# Ketosteroid isomerase and a nanobody, change by change

The target is ketosteroid isomerase from Cellvibrionales.

Target sequence: MSISVLENAKPHPARTASMKSIQAVESKDRESWLSMWHPDGIIEDPVGVSPLNPEGDGHQGIEKITAFYDNVIANSNTHFHIRESFACGNECANVGTITGKTEDGSVTRCELVMVYKVDDDGKVLSLRAFWEFDELINDIF

Starting nanobody (VHH), numbered sequentially along the chain: DVQLQASGGGSVQAGGSLRLSCVASQNLSSFLYVGWYRQVPGSQRERVALIFLTYIKYAGSVEGRFTISRDNAKNSIYLQMNNLKPEDSAVYYCRAVRGRSYWGQGTQVTVSS

Here is the predicted structure of the unmutated complex.
């Protein structure tokens, strides 16, 4: 699918981390994906209070990040299409669409912004995903 | 490779209740979302209820009367159906999704007036 926007953009550590994350998710490469994370990292997906995270505190630390992979990523058939990418400081914001397919040919779509933040070694400190819960639910039901 | 076994259907009078069960042959917690659907012969299968991770959604026609739940320890999905109406008569199918859809064989619900 399409990460050519990321490949053709100016190199940046957070953009590179986002590219590697996308590739690991699409190929279901659990070990590569988990190895990218700082042990104190956090996933917020979606950001803030939502039906999926009523406390709004995200998935903090490697134990919860591993559970996120095993419960969400591993159980999905997810593909990414990135239309725009903006790198600033130690962060990169990617704008795009996540699609999911089932064997009956159904396609789900989630429009979002994903922001990756990395440390000096390129380990991911946070992933903040901005998407609207009700829009996804209306699409998958 | 994954089997879903639906049960609990039957005949009841309008206003009555039924509880449907669906037992999965594998760890239910590994499924991205689960749900119940229903179909009247000759019609398209329609949505009844969905659990997506921790979130629950119902079709408007059953909201307030039906309750979907899951019990991961028993690998089971349930549909508690209260205040049943004749228009609820259908074959009810459970669905579990993990990279693909798995469907139960269906269980008949018949509500007489």
């Amino acid at each position: 699918m399409s990460i050519s926007v990321l490949e053709n953009a100016k190199p940046h550590p957070a953009r590179t981390a986002s590219m590697k994350s996308i590739q690991a998710v699409e190929s279901k490469d659990r070990e590569s994906w988990l190895s990218m994370w700082h042990p104190d990292g956090i996933i917020e997906d979606p950001v803030g209070v939502s039906p999926l995270n009523p406390e709004g505190d995200g998935h903090q630390g490697i134990e919860k990040i591993t559970a996120f992979y095993d419960n969400v990523i591993a159980n999905s058939n997810t593909h990414f299409h990135i239309r725009e990418s903006f790198a600033c400081g130690n962060e990169c914001a990617n704008v795009g669409t996540i699609t999911g397919k089932t064997e009956d040919g159904s396609v789900t779509r989630c429009e979002l912004v994903m922001v990756y933040k990395v440390d000096d070694d390129g380990k991911v400190l946070s992933l903040r995903a901005f998407w609207e819960f009700d829009e996804l639910i209306n699409d998958i039901f | 490779d994954v089997q879903l076994q639906a049960s609990g259907g039957g005949s009841v009078q309008a206003g009555g209740s039924l509880r449907l069960s669906c037992v999965a042959s594998q760890n239910l917690s590994s499924f991205l979302y689960v749900g119940w659907y229903r179909q009247v012969p000759g019609s398209q299968r329609e949505r009844v209820a969905l659990i997506f991770l921790t979130y629950i959604k119902y079709a408007g026609s059953v909201e307030g009367r039906f309750t979907i739940s899951r019990d991961n320890a028993k690998n089971s999905i349930y549909l508690q159906m209260n205040n049943l109406k004749p228009e609820d008569s259908a074959v009810y199918y459970c669905r579990a999704v993990r990279g693909r859809s798995y469907w139960g064989q269906g269980t008949q619900v018949t509500v007489s007036s």

Everything below, structures and outcomes alike, is computed rather than measured: predictions of binding taken from a model's own scoring of the interface.

## L50→M + T54→L

This variant made two changes in CDR2, L50→M and T54→L. It was predicted to diminish binding sharply, so the starting design remained the incumbent. L50 had lain against the target's last two residues, I140 and F141, while T54 only grazed P51 and L52. The model could not place the altered interface reliably, so there were no new contacts to compare. Methionine is greasy like leucine but longer and more flexible, which may have suited I140 and F141 less well.

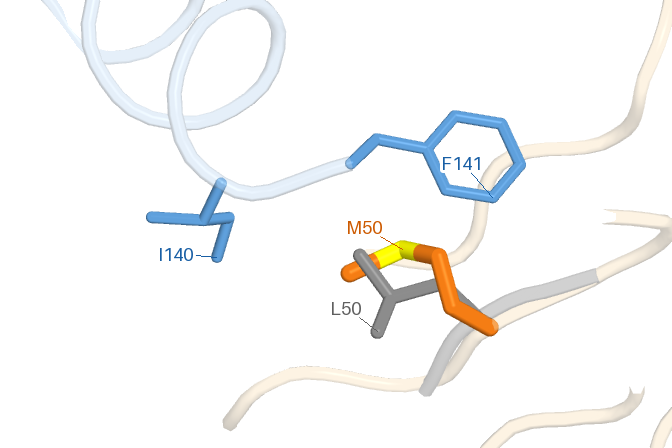
Close-up of L50→M laid onto the earlier design's pose, with the old side chain in gray, the new one in orange and target residues I140 and F141 in blue. The close-ups each come from a single predicted structure, whose polar contacts are dashed; the text follows the consensus of the predictions, so the two can differ.

## L53→F + R98→N

Here L53→F in CDR2 was joined by R98→N in CDR3. The variant was predicted to boost binding and became the incumbent, carrying both changes forward. L53 had rested on the target's L52 and V72; F53 kept both and added N71. At the other site, R98 had only brushed N75, whereas N98 sat firmly against it. The unchanged L32 also gained contact with V72. A plausible reason is that the larger aromatic ring covered more of the greasy surface around L52 and V72, though the two changes were not tested apart.

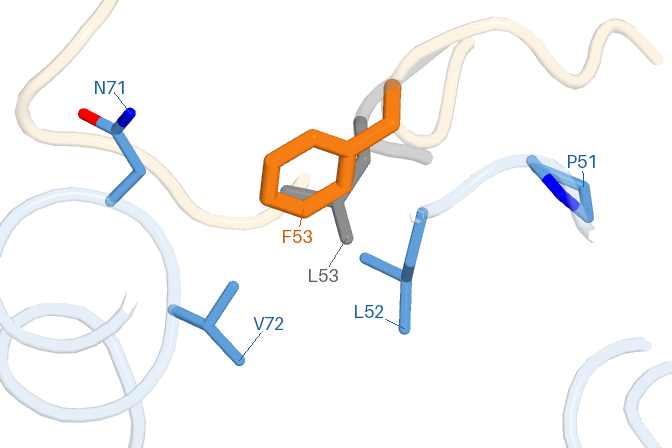
Close-up of L53→F, with target residues P51, L52, N71 and V72.

## Y55→F + R95→K

The next variant combined Y55→F in CDR2 with R95→K in CDR3. It was predicted to diminish binding, and the incumbent stood. Y55 had been packed against the target's P51, F133 and I137, and R95 had formed a salt bridge with D104. Neither new side chain could be placed with confidence. Both changes were conservative: phenylalanine keeps the ring but drops the hydroxyl, and lysine keeps the positive charge but not arginine's broader polar group. Those lost polar features may have mattered, but the pairing hides which one did.

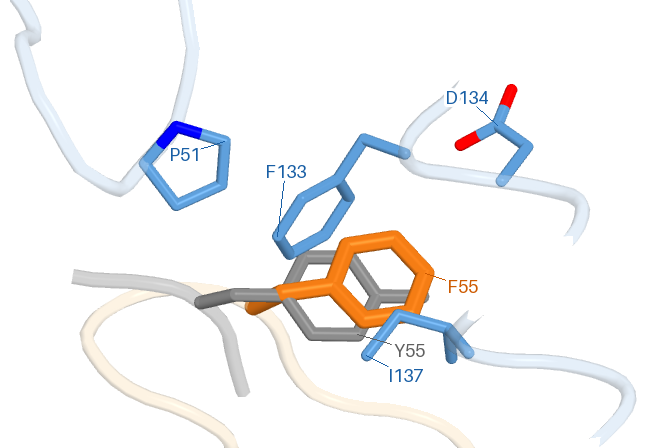
Close-up of Y55→F, with target residues P51, F133, D134 and I137.

## L32→F + R100→K

L32→F in CDR1 and R100→K in CDR3 were made together. Binding was predicted to diminish sharply, and neither change was kept. In the incumbent, L32 nestled against V72 and N75 of the target, while R100 both touched E103 and formed a salt bridge with it. The model settled on no dependable arrangement for the variant. Lysine preserves the positive charge facing E103, so the bulkier ring at position 32 is the likelier suspect, but only as an inference.

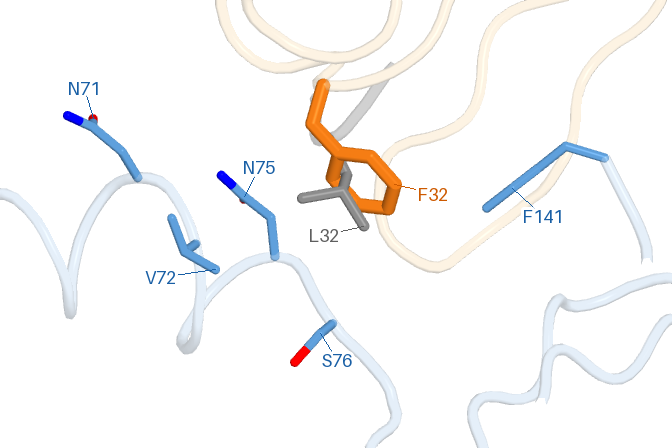
Close-up of L32→F, with target residues N71, V72, N75, S76 and F141.

## L32→V + Y33→E

Two neighbors in CDR1 changed in this variant: L32→V and Y33→E. A sharp loss of binding was predicted, leaving the incumbent in place. L32 had contacted V72 and N75, and Y33 had lain on I140. No trustworthy pose emerged to show what replaced those contacts. Glutamate would bring a negative charge to the greasy side chain of I140, a poor chemical match, while valine is smaller than leucine and could cover less of V72. Either could have contributed.

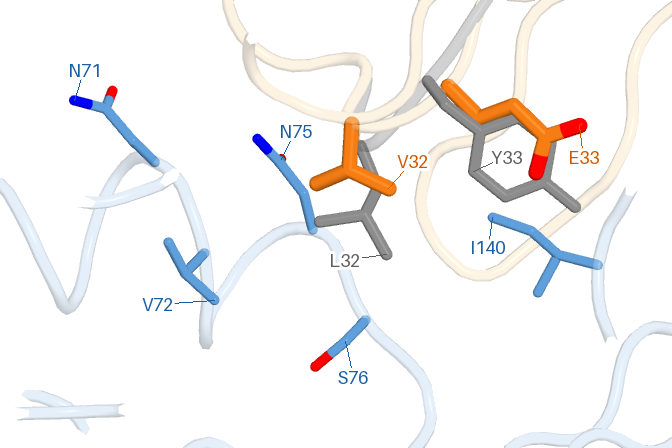
Close-up of L32→V and Y33→E laid onto the earlier design's pose, with target residues N71, V72, N75, S76 and I140.

## F52→V + F53→M

This variant replaced two adjacent CDR2 phenylalanines, through F52→V and F53→M. It was predicted to diminish binding sharply; the incumbent was unchanged. F52 had been buried against the target's F133, I137 and I140, and F53 against L52, N71 and V72. With the variant's placement uncertain, its contacts could not be read. Both replacements remain hydrophobic but neither has an aromatic ring, so the probable cost was lost surface coverage, at one position or both.

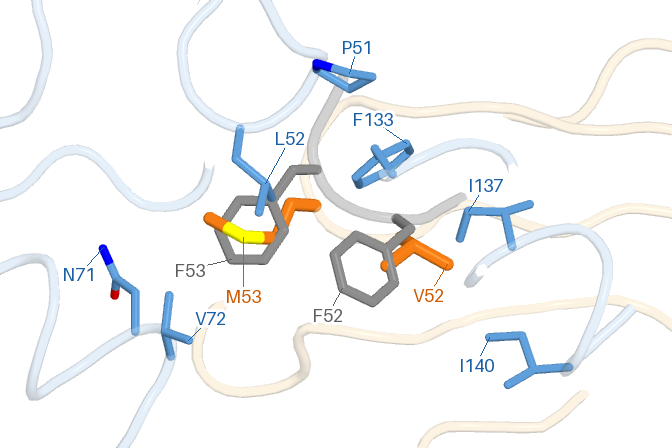
Close-up of F52→V and F53→M, with target residues P51, L52, N71, V72, F133, I137 and I140.

## L32→F + G99→F

L32→F returned, this time beside G99→F in CDR3. Predicted binding was again sharply diminished, and the incumbent held. L32 still met V72 and N75 there. G99, which has no side chain beyond hydrogen, ran lightly past N75, S76, N77, K101, T102 and E103. The model gave no firm position for either phenylalanine. A large ring in place of glycine may simply have been too bulky for so close a stretch, and L32→F had now appeared in two poor variants with different partners.

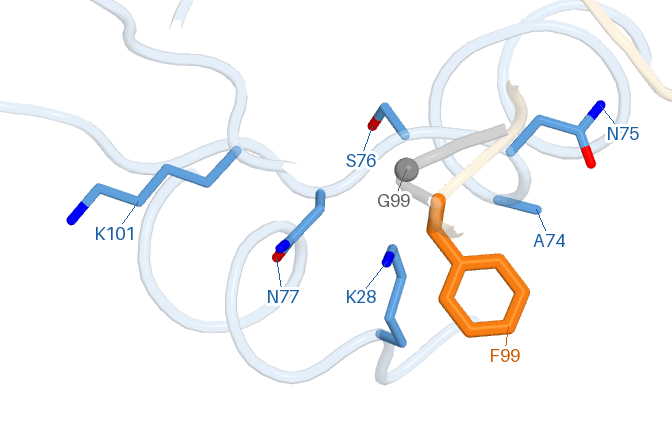
Close-up of G99→F, with target residues K28, A74, N75, S76, N77 and K101.

## Y33→I + V97→Y

Y33→I in CDR1 was paired with V97→Y in CDR3. The variant was predicted to diminish binding sharply, so it was set aside. Y33 had covered the target's I140, and V97 had made slight contact with N75 and T102. No reliable contacts were available afterward. Isoleucine is greasy enough to meet I140 but lacks tyrosine's ring and hydroxyl; tyrosine at position 97 is far larger than valine. The contacts cannot say which change cost more.

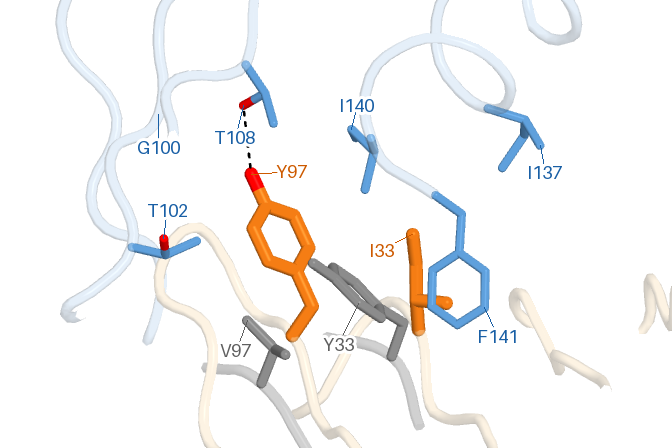
Close-up of V97→Y and Y33→I, with target residues G100, T102, T108, I137, I140 and F141.

## F31→H + L50→I

This variant carried F31→H in CDR1 and L50→I in CDR2. Its binding was predicted to fall sharply, and the incumbent remained. F31 had just touched N75, while L50 had sat among I137, I140 and F141. The new interface was not resolved with any confidence. Isoleucine matches leucine in size and greasiness but branches differently, so if position 50 was responsible, shape may count there as well as hydrophobicity. The polar histidine at position 31 is an equally open explanation.

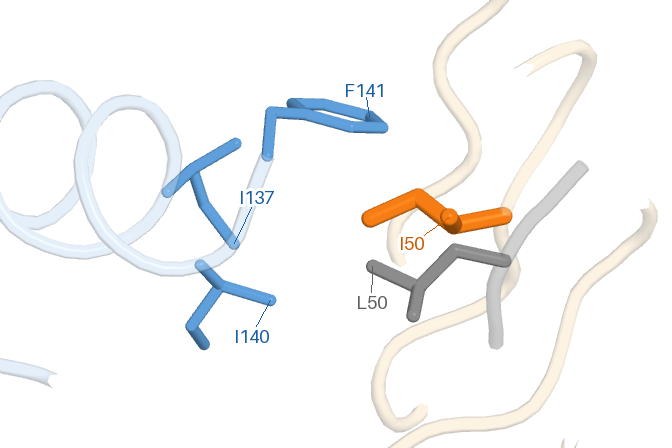
Close-up of L50→I, with target residues I137, I140 and F141.

## F52→W + Y58→R

F52→W and Y58→R, both in CDR2, came next. Together they were predicted to diminish binding, and the incumbent kept its place. F52 had filled the space against F133, I137 and I140; Y58 had made only a glancing contact with F141. Where the new side chains would sit remained unclear. Tryptophan is aromatic like phenylalanine but larger, and may not have fitted. Arginine, for its part, put a charge near the greasy F141.

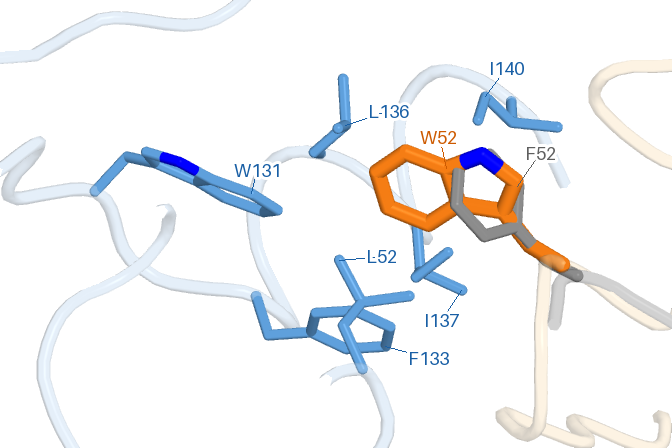
Close-up of F52→W, with target residues L52, W131, F133, L136, I137 and I140.

## Y58→R + N98→Y

Y58→R was tried again, now with N98→Y in CDR3. This variant was predicted to diminish binding sharply, and nothing was carried forward. Y58 had lightly met F141, and N98 had lain snugly against N75. The prediction was too uncertain to show any replacement contacts. Tyrosine is much bulkier than asparagine and may have crowded N75, but Y58→R was present in both variants that tested it, so its own share is unresolved.

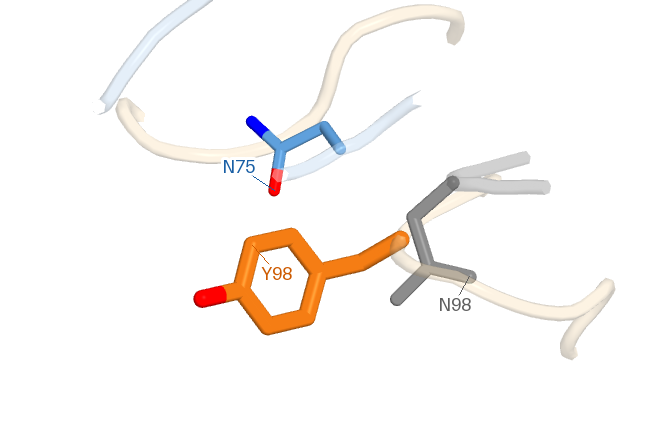
Close-up of N98→Y, with target residue N75.

## F53→E + K57→F

Two CDR2 changes, F53→E and K57→F, made up this variant. Predicted binding dropped sharply, and the incumbent survived. F53 had been packed against L52, N71 and V72; K57 had hydrogen-bonded to N138 and rested on F141. The model reached no settled view of the altered loop. The exchange ran against the local chemistry at both sites: a charged side chain met the greasy L52 and V72, and a phenylalanine that cannot hydrogen-bond through its side chain faced N138.

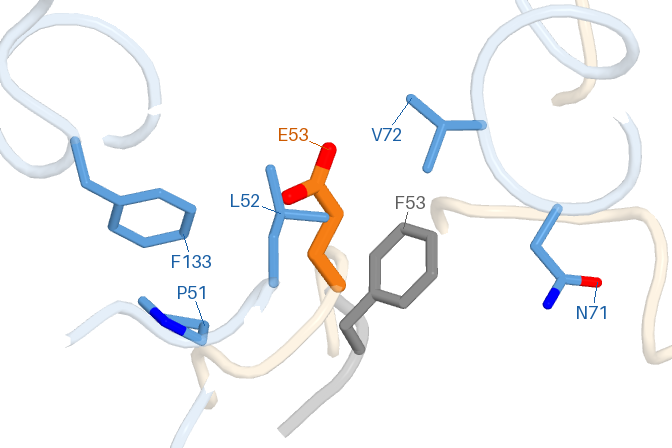
Close-up of F53→E laid onto the earlier design's pose, with target residues P51, L52, N71, V72 and F133.

## L32→H + Y55→W

L32→H in CDR1 was combined with Y55→W in CDR2. A sharp reduction in binding was predicted, and both changes were dropped. L32 had touched V72 and N75, and Y55 had lain across P51, F133 and I137. No arrangement of the variant could be relied on. Histidine is more polar than leucine and so a weaker partner for V72, while tryptophan is larger than tyrosine and lacks its hydroxyl. Either difference could account for the result.

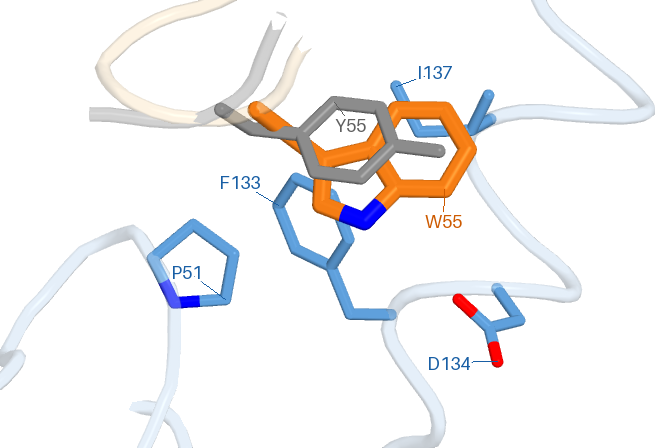
Close-up of Y55→W, with target residues P51, F133, D134 and I137.

## K57→L + G99→Y

This variant joined K57→L in CDR2 to G99→Y in CDR3. It was predicted to diminish binding sharply, with the incumbent retained. K57 had supplied a hydrogen bond to N138 along with contact to F141, and G99 had passed lightly over the stretch from N75 to N77 and from K101 to E103. The new contacts could not be determined. Leucine cannot make that hydrogen bond, and tyrosine, like phenylalanine before it, put a large ring where glycine had none.

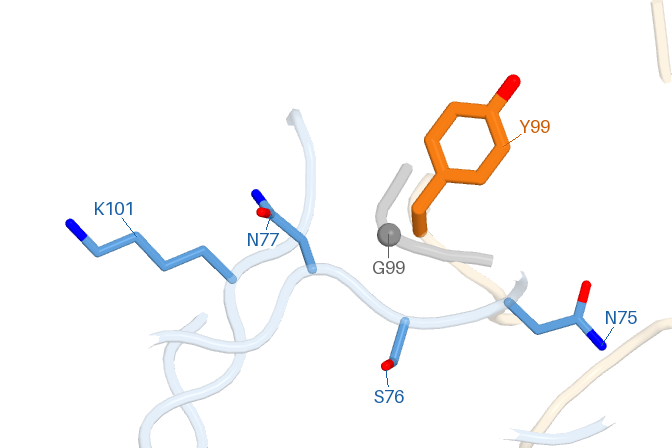
Close-up of G99→Y, with target residues N75, S76, N77 and K101.

## A59→W + R100→K

A59→W, at the end of CDR2, was made alongside R100→K in CDR3. The variant was predicted to boost binding and became the incumbent, with W59 and K100 carried forward. A59 had grazed F141; W59 instead lightly touched I137 and I140. K100 still lay against E103, though the salt bridge was no longer seen. Y33 and Y37 both gained hydrogen bonds to the backbone of F141, and Y37 also packed against it. In exchange, the backbone hydrogen bond from S29 to N75, the one from R47 to the backbone of F141, and L50's contact with F141 were lost. The new contacts at F141 may explain the gain, but they cannot be assigned to either change. R100→K was evidently tolerable in this pairing, despite its earlier appearance beside L32→F.

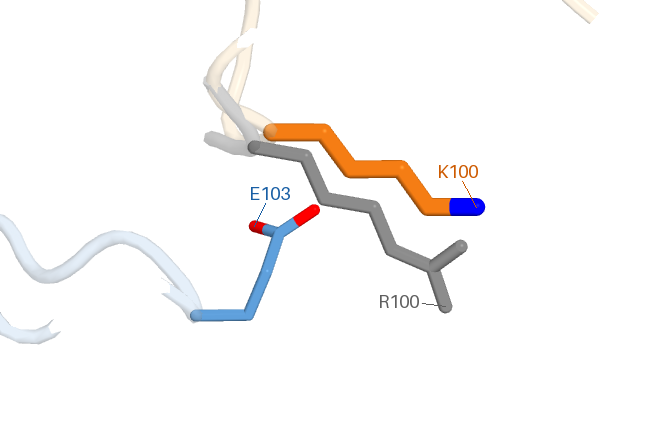
Close-up of R100→K, with target residue E103.

## S30→G + R95→T

S30→G in CDR1 and R95→T in CDR3 were introduced together. The result was a sharp predicted loss of binding, and the incumbent stayed. S30 had made marginal contact with N75. R95 had done far more: a salt bridge with D104, hydrogen bonds to S106 and to the backbone of F141, and packing against F141. The variant's pose was not dependable. Threonine is short and uncharged, so it could not replace the salt bridge, which makes position 95 the more probable source of the loss.

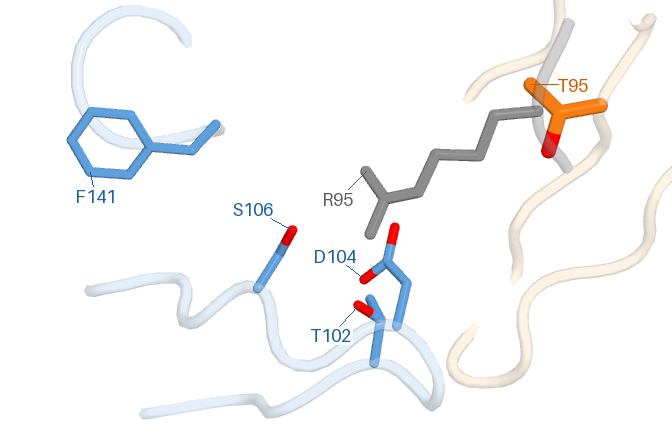
Close-up of R95→T, with target residues T102, D104, S106 and F141.

## Y33→F + Y55→L

This variant removed two tyrosines, through Y33→F in CDR1 and Y55→L in CDR2. It was predicted to diminish binding, and the incumbent was kept. Here the new contacts could be read. F33 still lay on I140 and also reached V107, but the hydrogen bond to the backbone of F141 was gone, as expected without the hydroxyl. L55 kept P51 and F133 but lost I137. F52 gained L136, while R95 lost its hydrogen bond to S106, K100 its contact with E103, and W103 its contact with F141. More was lost than gained, though the two changes cannot be separated.

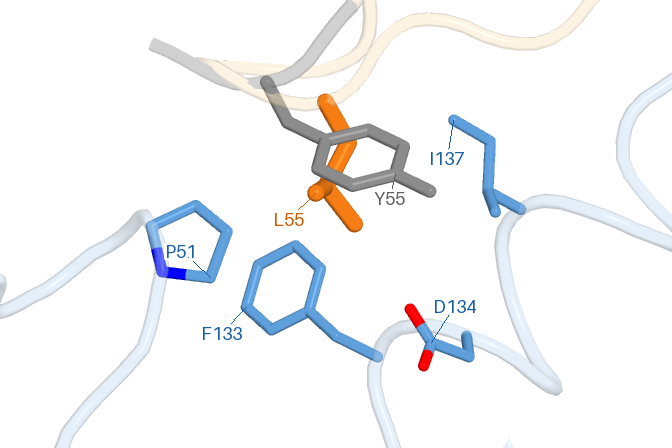
Close-up of Y55→L, with target residues P51, F133, D134 and I137.

## S29→T + T54→D

S29→T in CDR1 was paired with T54→D in CDR2. The variant was predicted to boost binding and replaced the incumbent. T29, like S29 before it, only skimmed N75. T54 had barely met P51, and D54 held no steady contact with the target at all. The direct contacts therefore do not explain the improvement, and it cannot be credited to either change.

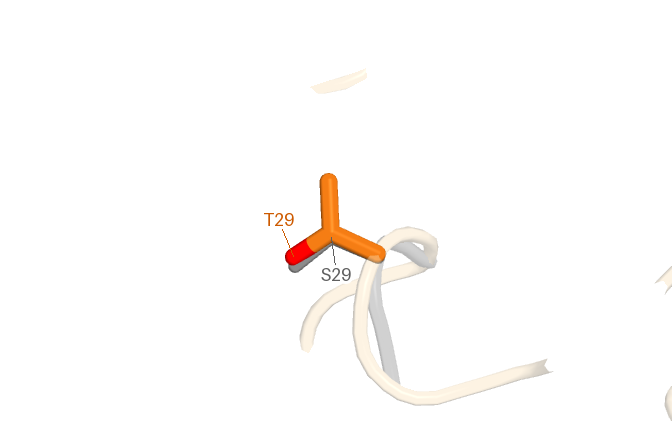
Close-up of S29→T, where no target residue is close enough to be drawn.

## The final design

The last incumbent was the best design overall, predicted to bind far better than the starting nanobody. It carried L53→F, R98→N, A59→W, R100→K, S29→T and T54→D.

Final nanobody sequence: DVQLQASGGGSVQAGGSLRLSCVASQNLTSFLYVGWYRQVPGSQRERVALIFFDYIKYWGSVEGRFTISRDNAKNSIYLQMNNLKPEDSAVYYCRAVNGKSYWGQGTQVTVSS

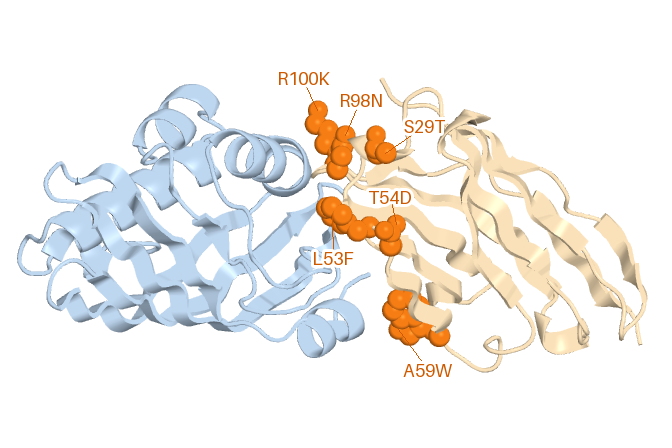
The whole final complex, with the target in pale blue, the binder in pale orange and the side chains that differ from the start as orange spheres.

## What this target wants from a binder

The predictions favor a greasy, largely aromatic CDR2 set against the target's hydrophobic patches. F52 meets L52, F133, I137 and I140; F53 covers L52, N71 and V72; Y55 lies on P51, F133 and I137. Smaller, larger or charged replacements at these positions all appeared in variants that lost predicted binding. L50, against I140, and L32, which met V72 and N75 in earlier incumbents, also seem best left as leucine. Even similar hydrophobic residues fared poorly there, although always with a partner change.

Polar groups matter around that core. The predictions favor keeping Y33, which both packs against I140 and F141 and hydrogen-bonds to the backbone of F141; K57, which hydrogen-bonds to N138; and R95, which pairs with D104 and also reaches S106 and F141. At position 95, even lysine appeared only in a weaker variant. Position 100 looks more forgiving: lysine still met E103 in a variant that gained.

Near N75, small residues look preferable. N98 packs against it, and G99 makes a backbone-to-backbone hydrogen bond with it. Large aromatic rings at either position came only with sharp predicted losses.

What to avoid, then, is charge against the greasy patches, bulk at G99, and the loss of hydrogen-bonding side chains at the target's end. Because every variant combined two changes, these are leanings rather than rules. The gains that came with W59, T29 and D54 are best taken as observations, since their own contacts were slight or absent.